The site on this tRNA-binding domain-containing protein from Candidatus Micrarchaeota posed a mixed chemical problem. Its strands and loops set greasy isoleucines among charged side chains and exposed backbone, so a binder had to cover the former while satisfying the latter.

Target sequence: MATLEDFQKLDLRVGKVIDVQDADTKKPMYVLKIDFGELGIKQAIAGIKPFYTEEEILNKKFIFVVNIEPKKIANVLSECMILAASFNDKEKVVILQPEKDIEIGSKVS

Starting nanobody: QVQLQESGGGLVQAGGSLRLSCAASGSKSDFIYMGWYRQAPGKQREFVAISFSRGTAYAGSVKGRFTISRDNAKNTVYLQMNSLEPEDTAVYYCNVKLGSVNYWGQGTQVTVSA

This is the structural model for those sequences.
């Protein structure tokens, strides 16, 4: 059973996607650049390309885990992970957003 | 340890242009990115422009008016700011990333008068 302390080990932030590129991978993925304000810009590789166009994600705010161990994928350092809900073994994937507007870099708890 | 020196700020009339420079020293390695943020009084520091190895990105409010460029031989990033508006008045900060670490300059003031 997870404790409050277990949850608090994650650093969850609101970030704004400022750039979207196709990843050079076999699976259809994006390379995202995300503005986290004073935390700077972080990259993520995300398998959301089958579900979202660039226009649907560029310049929008989403929720990310920013303290996940960085991993190099297709010559790109993936430094954070976008949060999404999936249904029925990824038949549907929906990215999570703040319900109301909030400052870039806001901590999520 | 990376050191950043911004220059090129100042006072300009609306519709005018300025070119900001930021020279990075103390680094032997390629930067992940070099770019610019700005902060107006009473506001949060906001993204302006960024240069990656494979492209550039701009804030919507500056797209088409500002151009970022990079001279890798001089380890320097530039921001050409055209068609300046009073709303562009801010302290402009150079921002660079080496590995997982962000570095910030001390800032240069840009003031756009009506």
């Amino acid at each position: 059973m997870a404790t409050l302390e277990d949850f608090q080990k994650l650093d969850l932030r609101v970030g704004k996607v400022i750039d979207v590129q196709d990843a050079d991978t076999k699976k259809p993925m994006y390379v995202l650049k995300i503005d986290f304000g004073e935390l700077g810009i972080k990259q993520a590789i995300a398998g959301i390309k089958p579900f979202y166009t660039e226009e649907e994600i560029l310049n929008k705010k989403f929720i990310f885990v920013v303290n996940i161990e960085p991993k190099k994928i297709a010559n790109v350092l993936s430094e954070c992970m976008i949060l999404a809900a999936s249904f029925n073994d990824k038949e549907k994937v929906v990215i999570l957003q703040p319900e109301k507007d909030i400052e870039i870099g806001s901590k999520v708890s | 340890q990376v050191q950043l020196q911004e220059s090129g700020g100042g006072l300009v009339q609306a519709g005018g242009s300025l070119r900001l420079s930021c020279a990075a020293s103390g680094s032997k390695s390629d930067f992940i990115y070099m770019g610019w943020y700005r902060q107006a009084p009473g506001k949060q520091r906001e993204f302006v422009a960024i240069s990656f190895s494979r492209g550039t990105a701009y804030a919507g409010s500056v797209k088409g008016r500002f151009t970022i460029s990079r001279d890798n031989a001089k380890n320097t990033v530039y921001l050409q700011m055209n068609s300046l508006e009073p709303e562009d008045t801010a302290v402009y900060y150079c921002n660079v990333k080496l590995g997982s670490v962000n570095y910030w300059g001390q800032g240069t003031q840009v003031t756009v008068s009506a």

Numbering is sequential along each chain, not by an antibody scheme. All structures and effects on binding were computed rather than measured. Each candidate was built on and compared with the working design, the best so far, and edits always refer to the binder.

## Candidate 1

The edit p.Tyr33Phe removed the hydroxyl from a CDR1 residue that lay against target Ile41 and hydrogen-bonded to its backbone. Predicted binding suffered badly. No reliable pose emerged, suggesting that the hydroxyl anchored the loop.

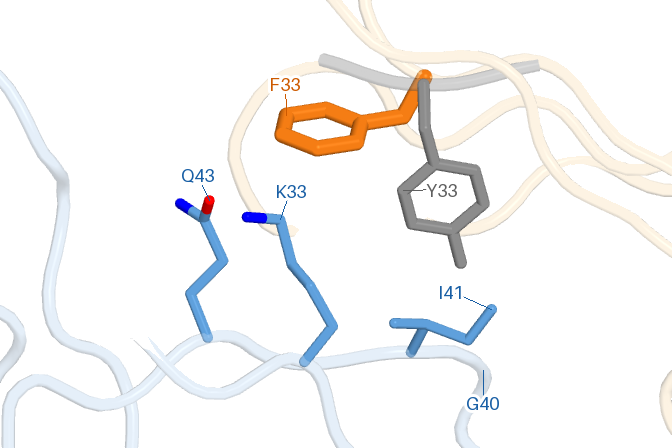
The p.Tyr33Phe variant laid onto the earlier pose near target Lys33 and Ile41, with the old side chain gray, the new orange and target residues blue. Dashes in these pictures mark polar contacts in a single prediction; a bond that most other predictions lack is treated as absent in the text.

## Candidate 2

In CDR2, p.Gly55Arg replaced a residue with no steady target contact. The mutant was expected to bind less avidly. Arg55 formed a salt bridge with target Asp19 and touched Gln21, while binder Phe47 reached target Asp35. These gains did not explain the decline; perhaps the loop needed glycine's flexibility.

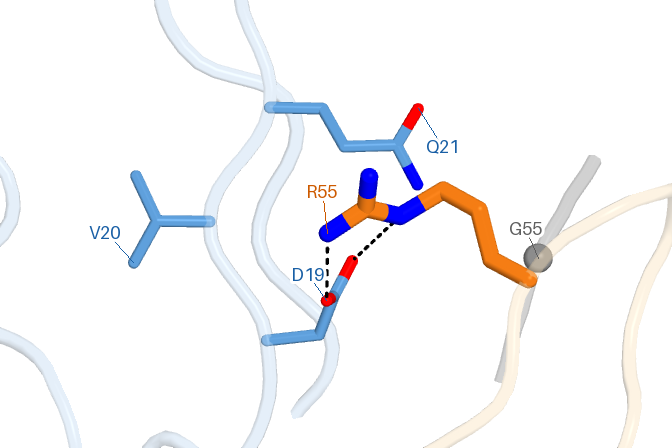
The p.Gly55Arg edit with target Asp19, Val20 and Gln21.

## Candidate 3

Next, p.Tyr33Phe + p.Asn102Gln altered the CDR1 tyrosine on target Ile41 and a CDR3 asparagine hydrogen-bonded to the target's Leu39 backbone. Modelled binding fell steeply. The complex could not be placed with confidence, but Phe33 alone had done that, leaving the glutamine's effect unknown.

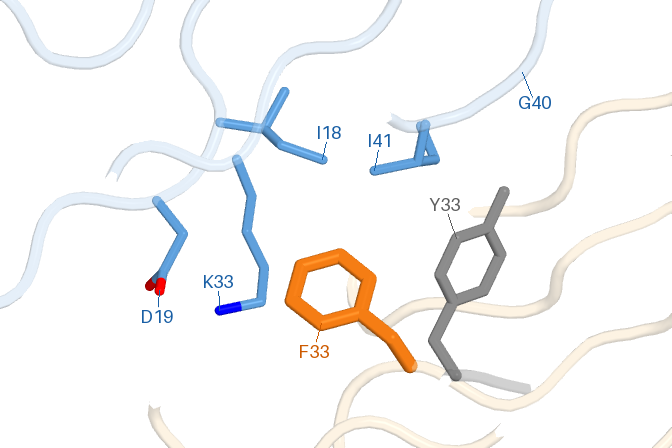
The p.Tyr33Phe edit with target Lys33, Gly40 and Ile41.

## Candidate 4

The edit p.Ala57Arg enlarged a CDR2 residue that grazed target Ile18 and Asp19. The binder appeared, in the prediction, to fall far short of the working design. It found no convincing pose; arginine was probably too bulky here, despite the nearby acid.

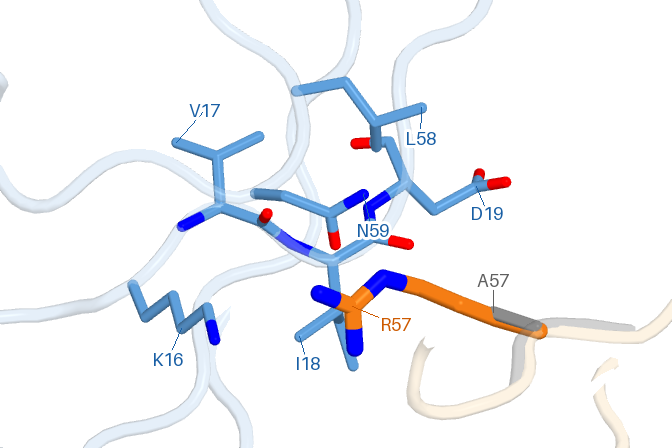
The p.Ala57Arg variant laid onto the earlier pose near target Ile18 and Asp19.

## Candidate 5

Combining p.Tyr33Phe + p.Ala57Arg changed the residues bonded to target Ile41 and brushing Ile18 and Asp19. This left the predicted hold much looser. The pose was again uncertain, so neither edit rescued the other.

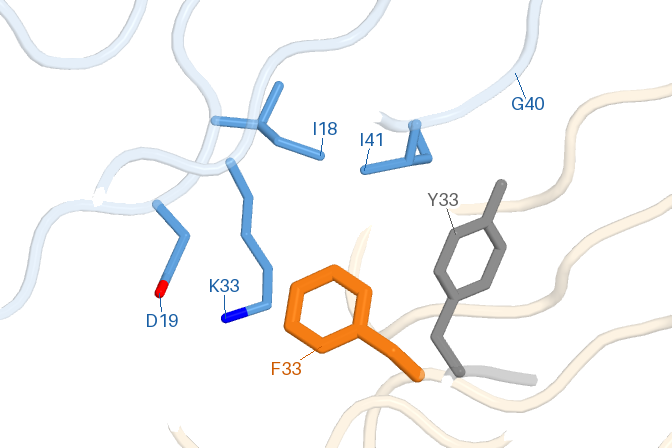
The p.Tyr33Phe edit with target Ile18, Asp19 and Ile41.

## Candidate 6

In CDR2, p.Phe52Leu replaced a ring resting on target Asp19 and Lys33. Computed binding suffered heavily. Leu52 kept Lys33 but lost Asp19, suggesting that a broad aromatic face covered this patch better.

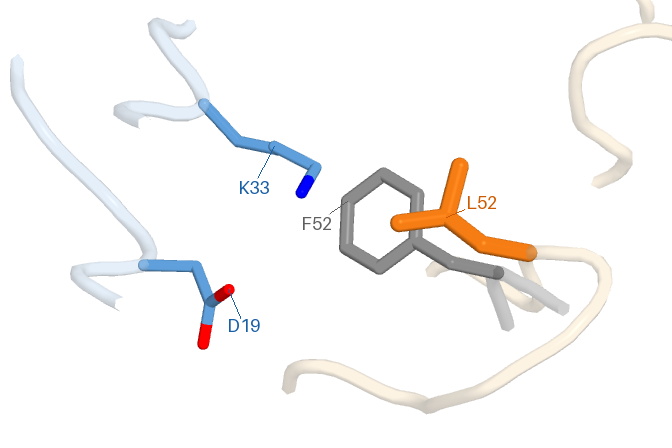
The p.Phe52Leu edit with target Asp19 and Lys33.

## Candidate 7

With p.Phe52Val, the same ring over target Asp19 and Lys33 gave way to a smaller side chain still. The mutant was predicted to bind far less avidly. No dependable pose remained, plausibly because valine could not span the gap.

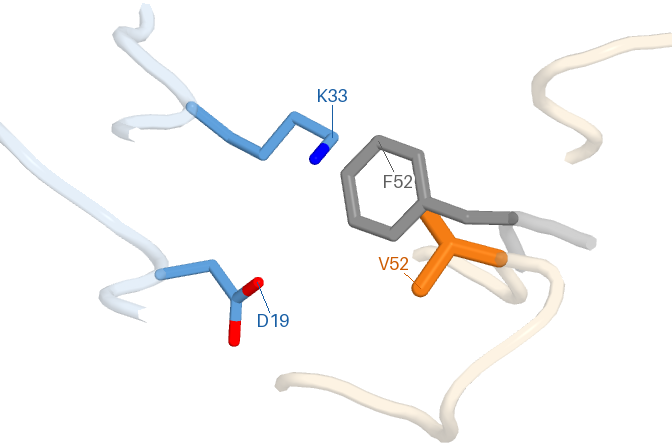
The p.Phe52Val edit with target Asp19 and Lys33.

## Candidate 8

The pair p.Phe52Leu + p.Thr56Tyr changed that ring and a CDR2 threonine that just reached target Asp19. Expected binding went down. Leu52 touched only target Lys33, and Tyr56 made no lasting contact. The decline was milder than with leucine alone, which the contacts did not explain.

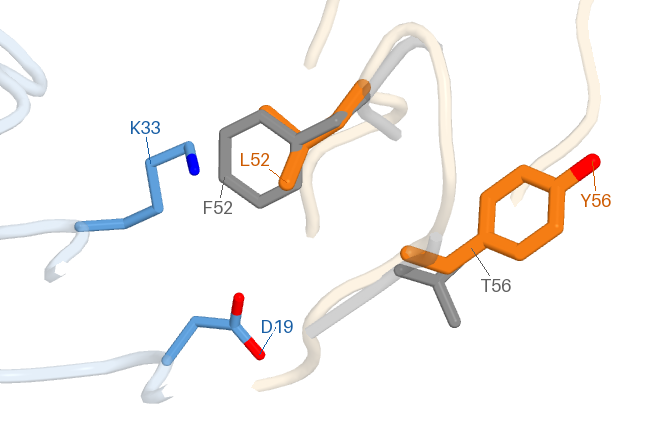
The p.Phe52Leu + p.Thr56Tyr edits with target Asp19 and Lys33.

## Candidate 9

The edit p.Ile50Arg put a charge where CDR2 pressed against target Ile41. In the model, the binder greatly underperformed the working design. It had no credible pose, as might follow from forcing a long, charged group into a hydrophobic contact.

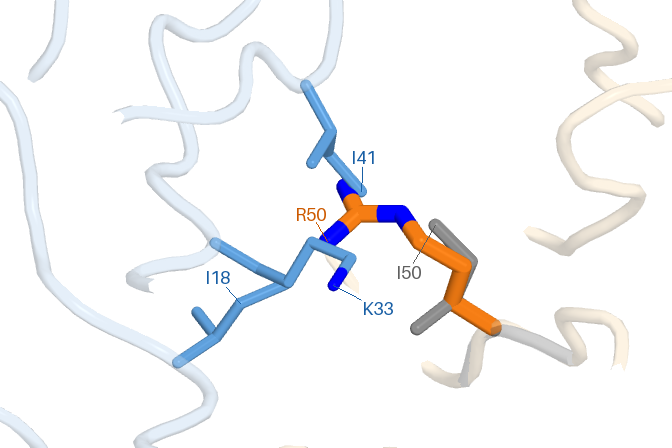
The p.Ile50Arg variant laid onto the earlier pose near target Ile18, Lys33 and Ile41.

## Candidate 10

The pair p.Thr56Ala + p.Asn102Val removed polar groups that had brushed target Asp19 and bonded to the Leu39 backbone, respectively. The predicted hold became tighter, and this became the working design. Ala56 made no steady contact, Val102 settled against target Gly40, and framework Trp104 gained a hydrogen bond to the target's Glu38 backbone. Valine may have suited the flat surface that glycine leaves, although neither edit was tested alone.

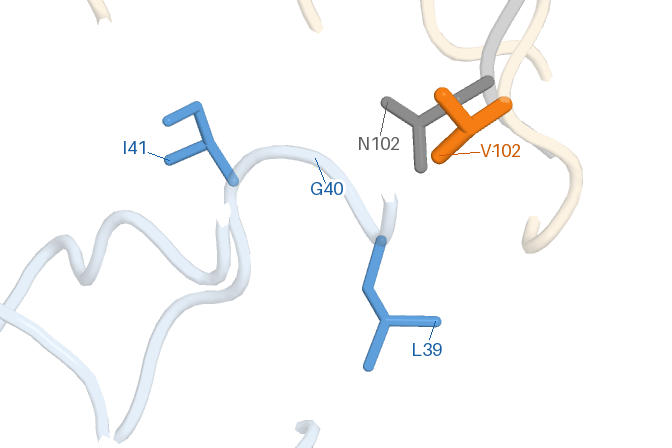
The p.Asn102Val edit with target Leu39, Gly40 and Ile41.

## Candidate 11

Next, p.Ile50Val trimmed a carbon from the CDR2 side chain lying on target Ile41. Predicted binding improved, and the edit was carried forward. Val50 still touched Ile41, which gained contact with binder Phe52 and lost it with binder Tyr37. The smaller residue probably let its neighbours settle more favorably around that isoleucine.

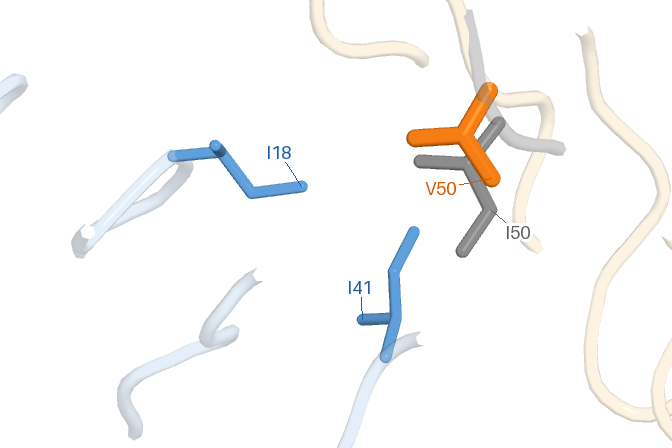
The p.Ile50Val edit with target Ile18 and Ile41.

## Candidate 12

In CDR3, p.Asn95Ser shortened a residue that skimmed target Gly40. The mutant was expected to bind about as well as the working design, and was not kept. Ser95 made no steady contact, so the original touch seemed to matter little.

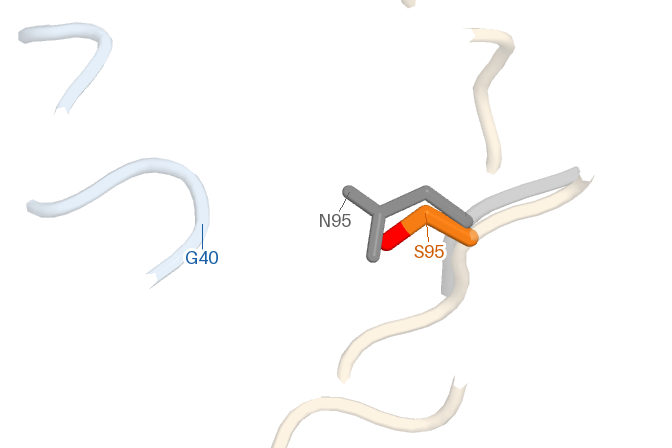
The p.Asn95Ser edit with target Gly40.

## Candidate 13

The edit p.Phe52Asn put an amide in place of the ring, which now rested on target Lys33 and Ile41. Computed binding dropped sharply. No trustworthy pose survived; like leucine and valine, asparagine presumably could not replace the aromatic surface.

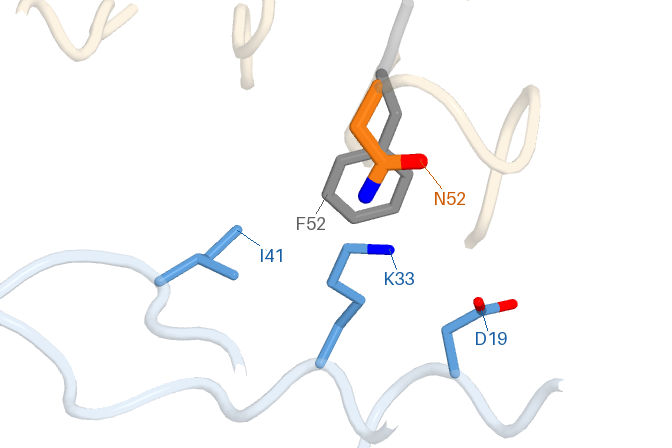
The p.Phe52Asn variant laid onto the earlier pose near target Asp19, Lys33 and Ile41.

## Candidate 14

Then came p.Ala57Val + p.Lys97Ser. Ala57 now sat against target Ile18, while CDR3 Lys97 bonded to the target's Ile41 backbone and paired with Glu79, despite the nearby positive charge of Lys42. The modelled binder fell well behind the working design.

Val57 touched target Ile18 and Asp19, but Ser97 held nothing. Binder Tyr33 switched its hydrogen bond from the Ile41 backbone to Glu79, and binder Phe52 left Ile41. Losing the lysine plausibly unravelled this network, though crowding by valine could have contributed.

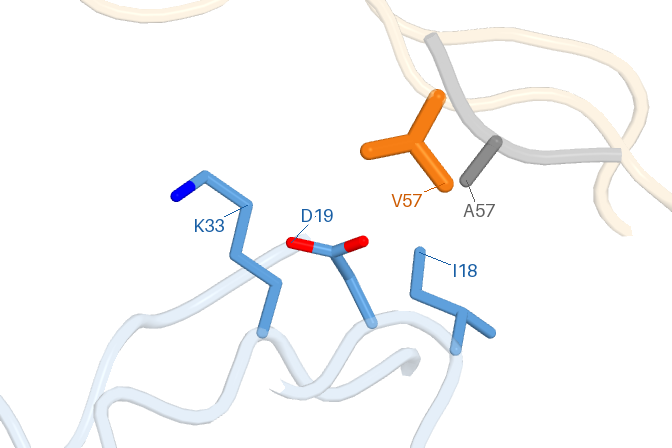
The p.Ala57Val edit with target Ile18, Asp19 and Lys33.

## Candidate 15

With p.Tyr33Met, a flexible side chain replaced the tyrosine that covered target Ile41 and bonded to its backbone. The computed hold was far looser. Met33 touched target Lys33, Ile41 and Gln43 without that hydrogen bond. Binder Tyr37 regained Ile41, Phe52 shifted from Ile41 to Asp19, and Val102 left Gly40. As with phenylalanine, packing apparently could not substitute for the hydroxyl.

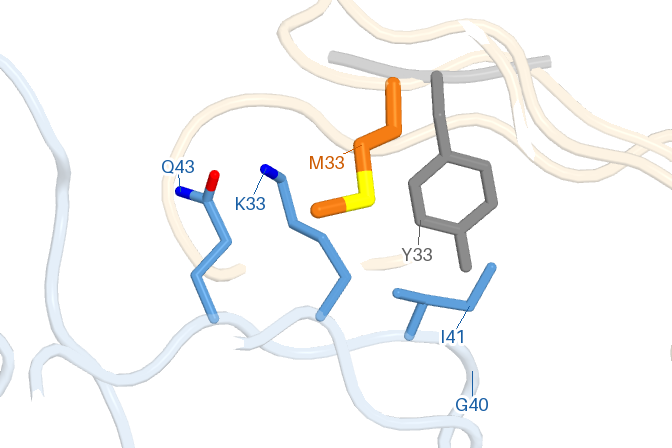
The p.Tyr33Met edit with target Lys33, Ile41 and Gln43.

## Candidate 16

The edit p.Val50Tyr introduced a large ring where valine met target Ile41. Predicted binding suffered severely. No clear pose was found, probably because a space that preferred valine to isoleucine could not accommodate tyrosine.

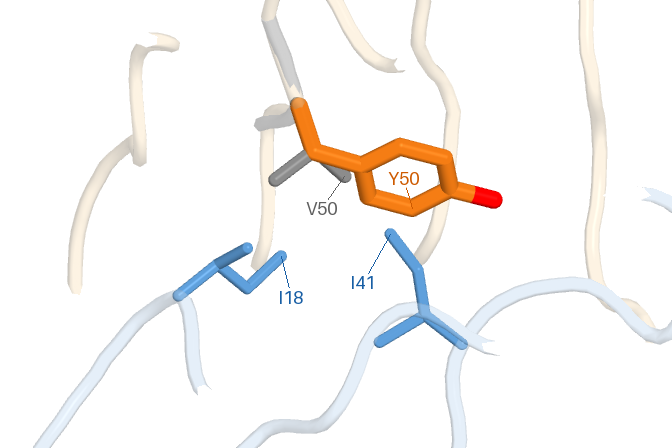
The p.Val50Tyr variant laid onto the earlier pose near target Ile18 and Ile41.

## Candidate 17

With p.Val50Arg, the same contact on target Ile41 received a long, basic side chain. The mutant was expected to bind much less avidly. As with the earlier arginine here, the pose was unresolved, consistent with a cramped, nonpolar space.

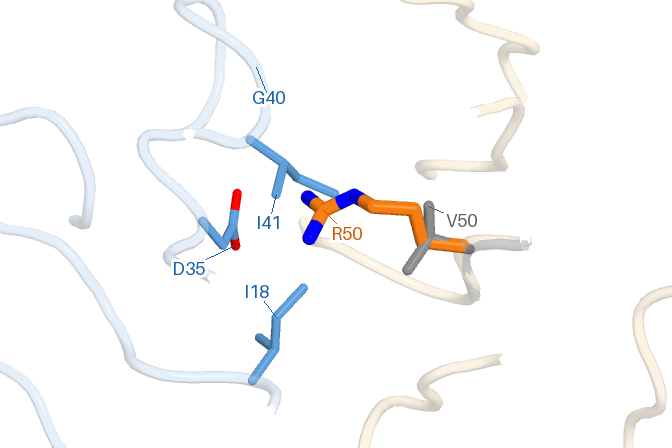
The p.Val50Arg variant laid onto the earlier pose near target Ile18, Asp35 and Ile41.

## The resulting design

Candidate 11 was the best overall, carrying p.Ile50Val + p.Thr56Ala + p.Asn102Val. Its interface was modelled confidently, and its predicted binding was far better than the starting nanobody's.

Final sequence: QVQLQESGGGLVQAGGSLRLSCAASGSKSDFIYMGWYRQAPGKQREFVAVSFSRGAAYAGSVKGRFTISRDNAKNTVYLQMNSLEPEDTAVYYCNVKLGSVVYWGQGTQVTVSA

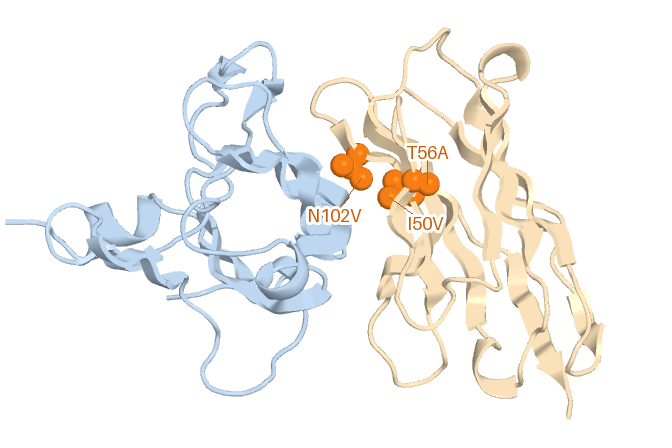
The whole final complex, with the target pale blue, the binder pale orange and side chains that differ from the start as orange spheres.

## What this target wants

The predictions favored a binder organized around target Ile41, with Tyr33 and Lys97 hydrogen-bonding to its backbone, compact Val50 against it, and aromatic Phe52 spanning it and target Lys33. Lys97 also supplied a positive partner for target Glu79. Binder Val102 on target Gly40 and alanine at 56 were favored as a pair, and small Ala57 sat well beside target Ile18.

The framework supplied the rest, although it was never varied: Tyr37 bonded to target Asp35, Gln44 to the Ile104 backbone and Trp104 to the Glu38 backbone, while Phe47 covered Ile18, Asp35 and Ile41.

The models argued against removing the binder's hydroxyl at 33 or ring at 52, adding bulk at 50, and placing arginine at 55 or 57. Shortening Lys97 looked risky, though it was never tested alone. Even beside the target's acidic residues, they favored a close fit over added positive charge.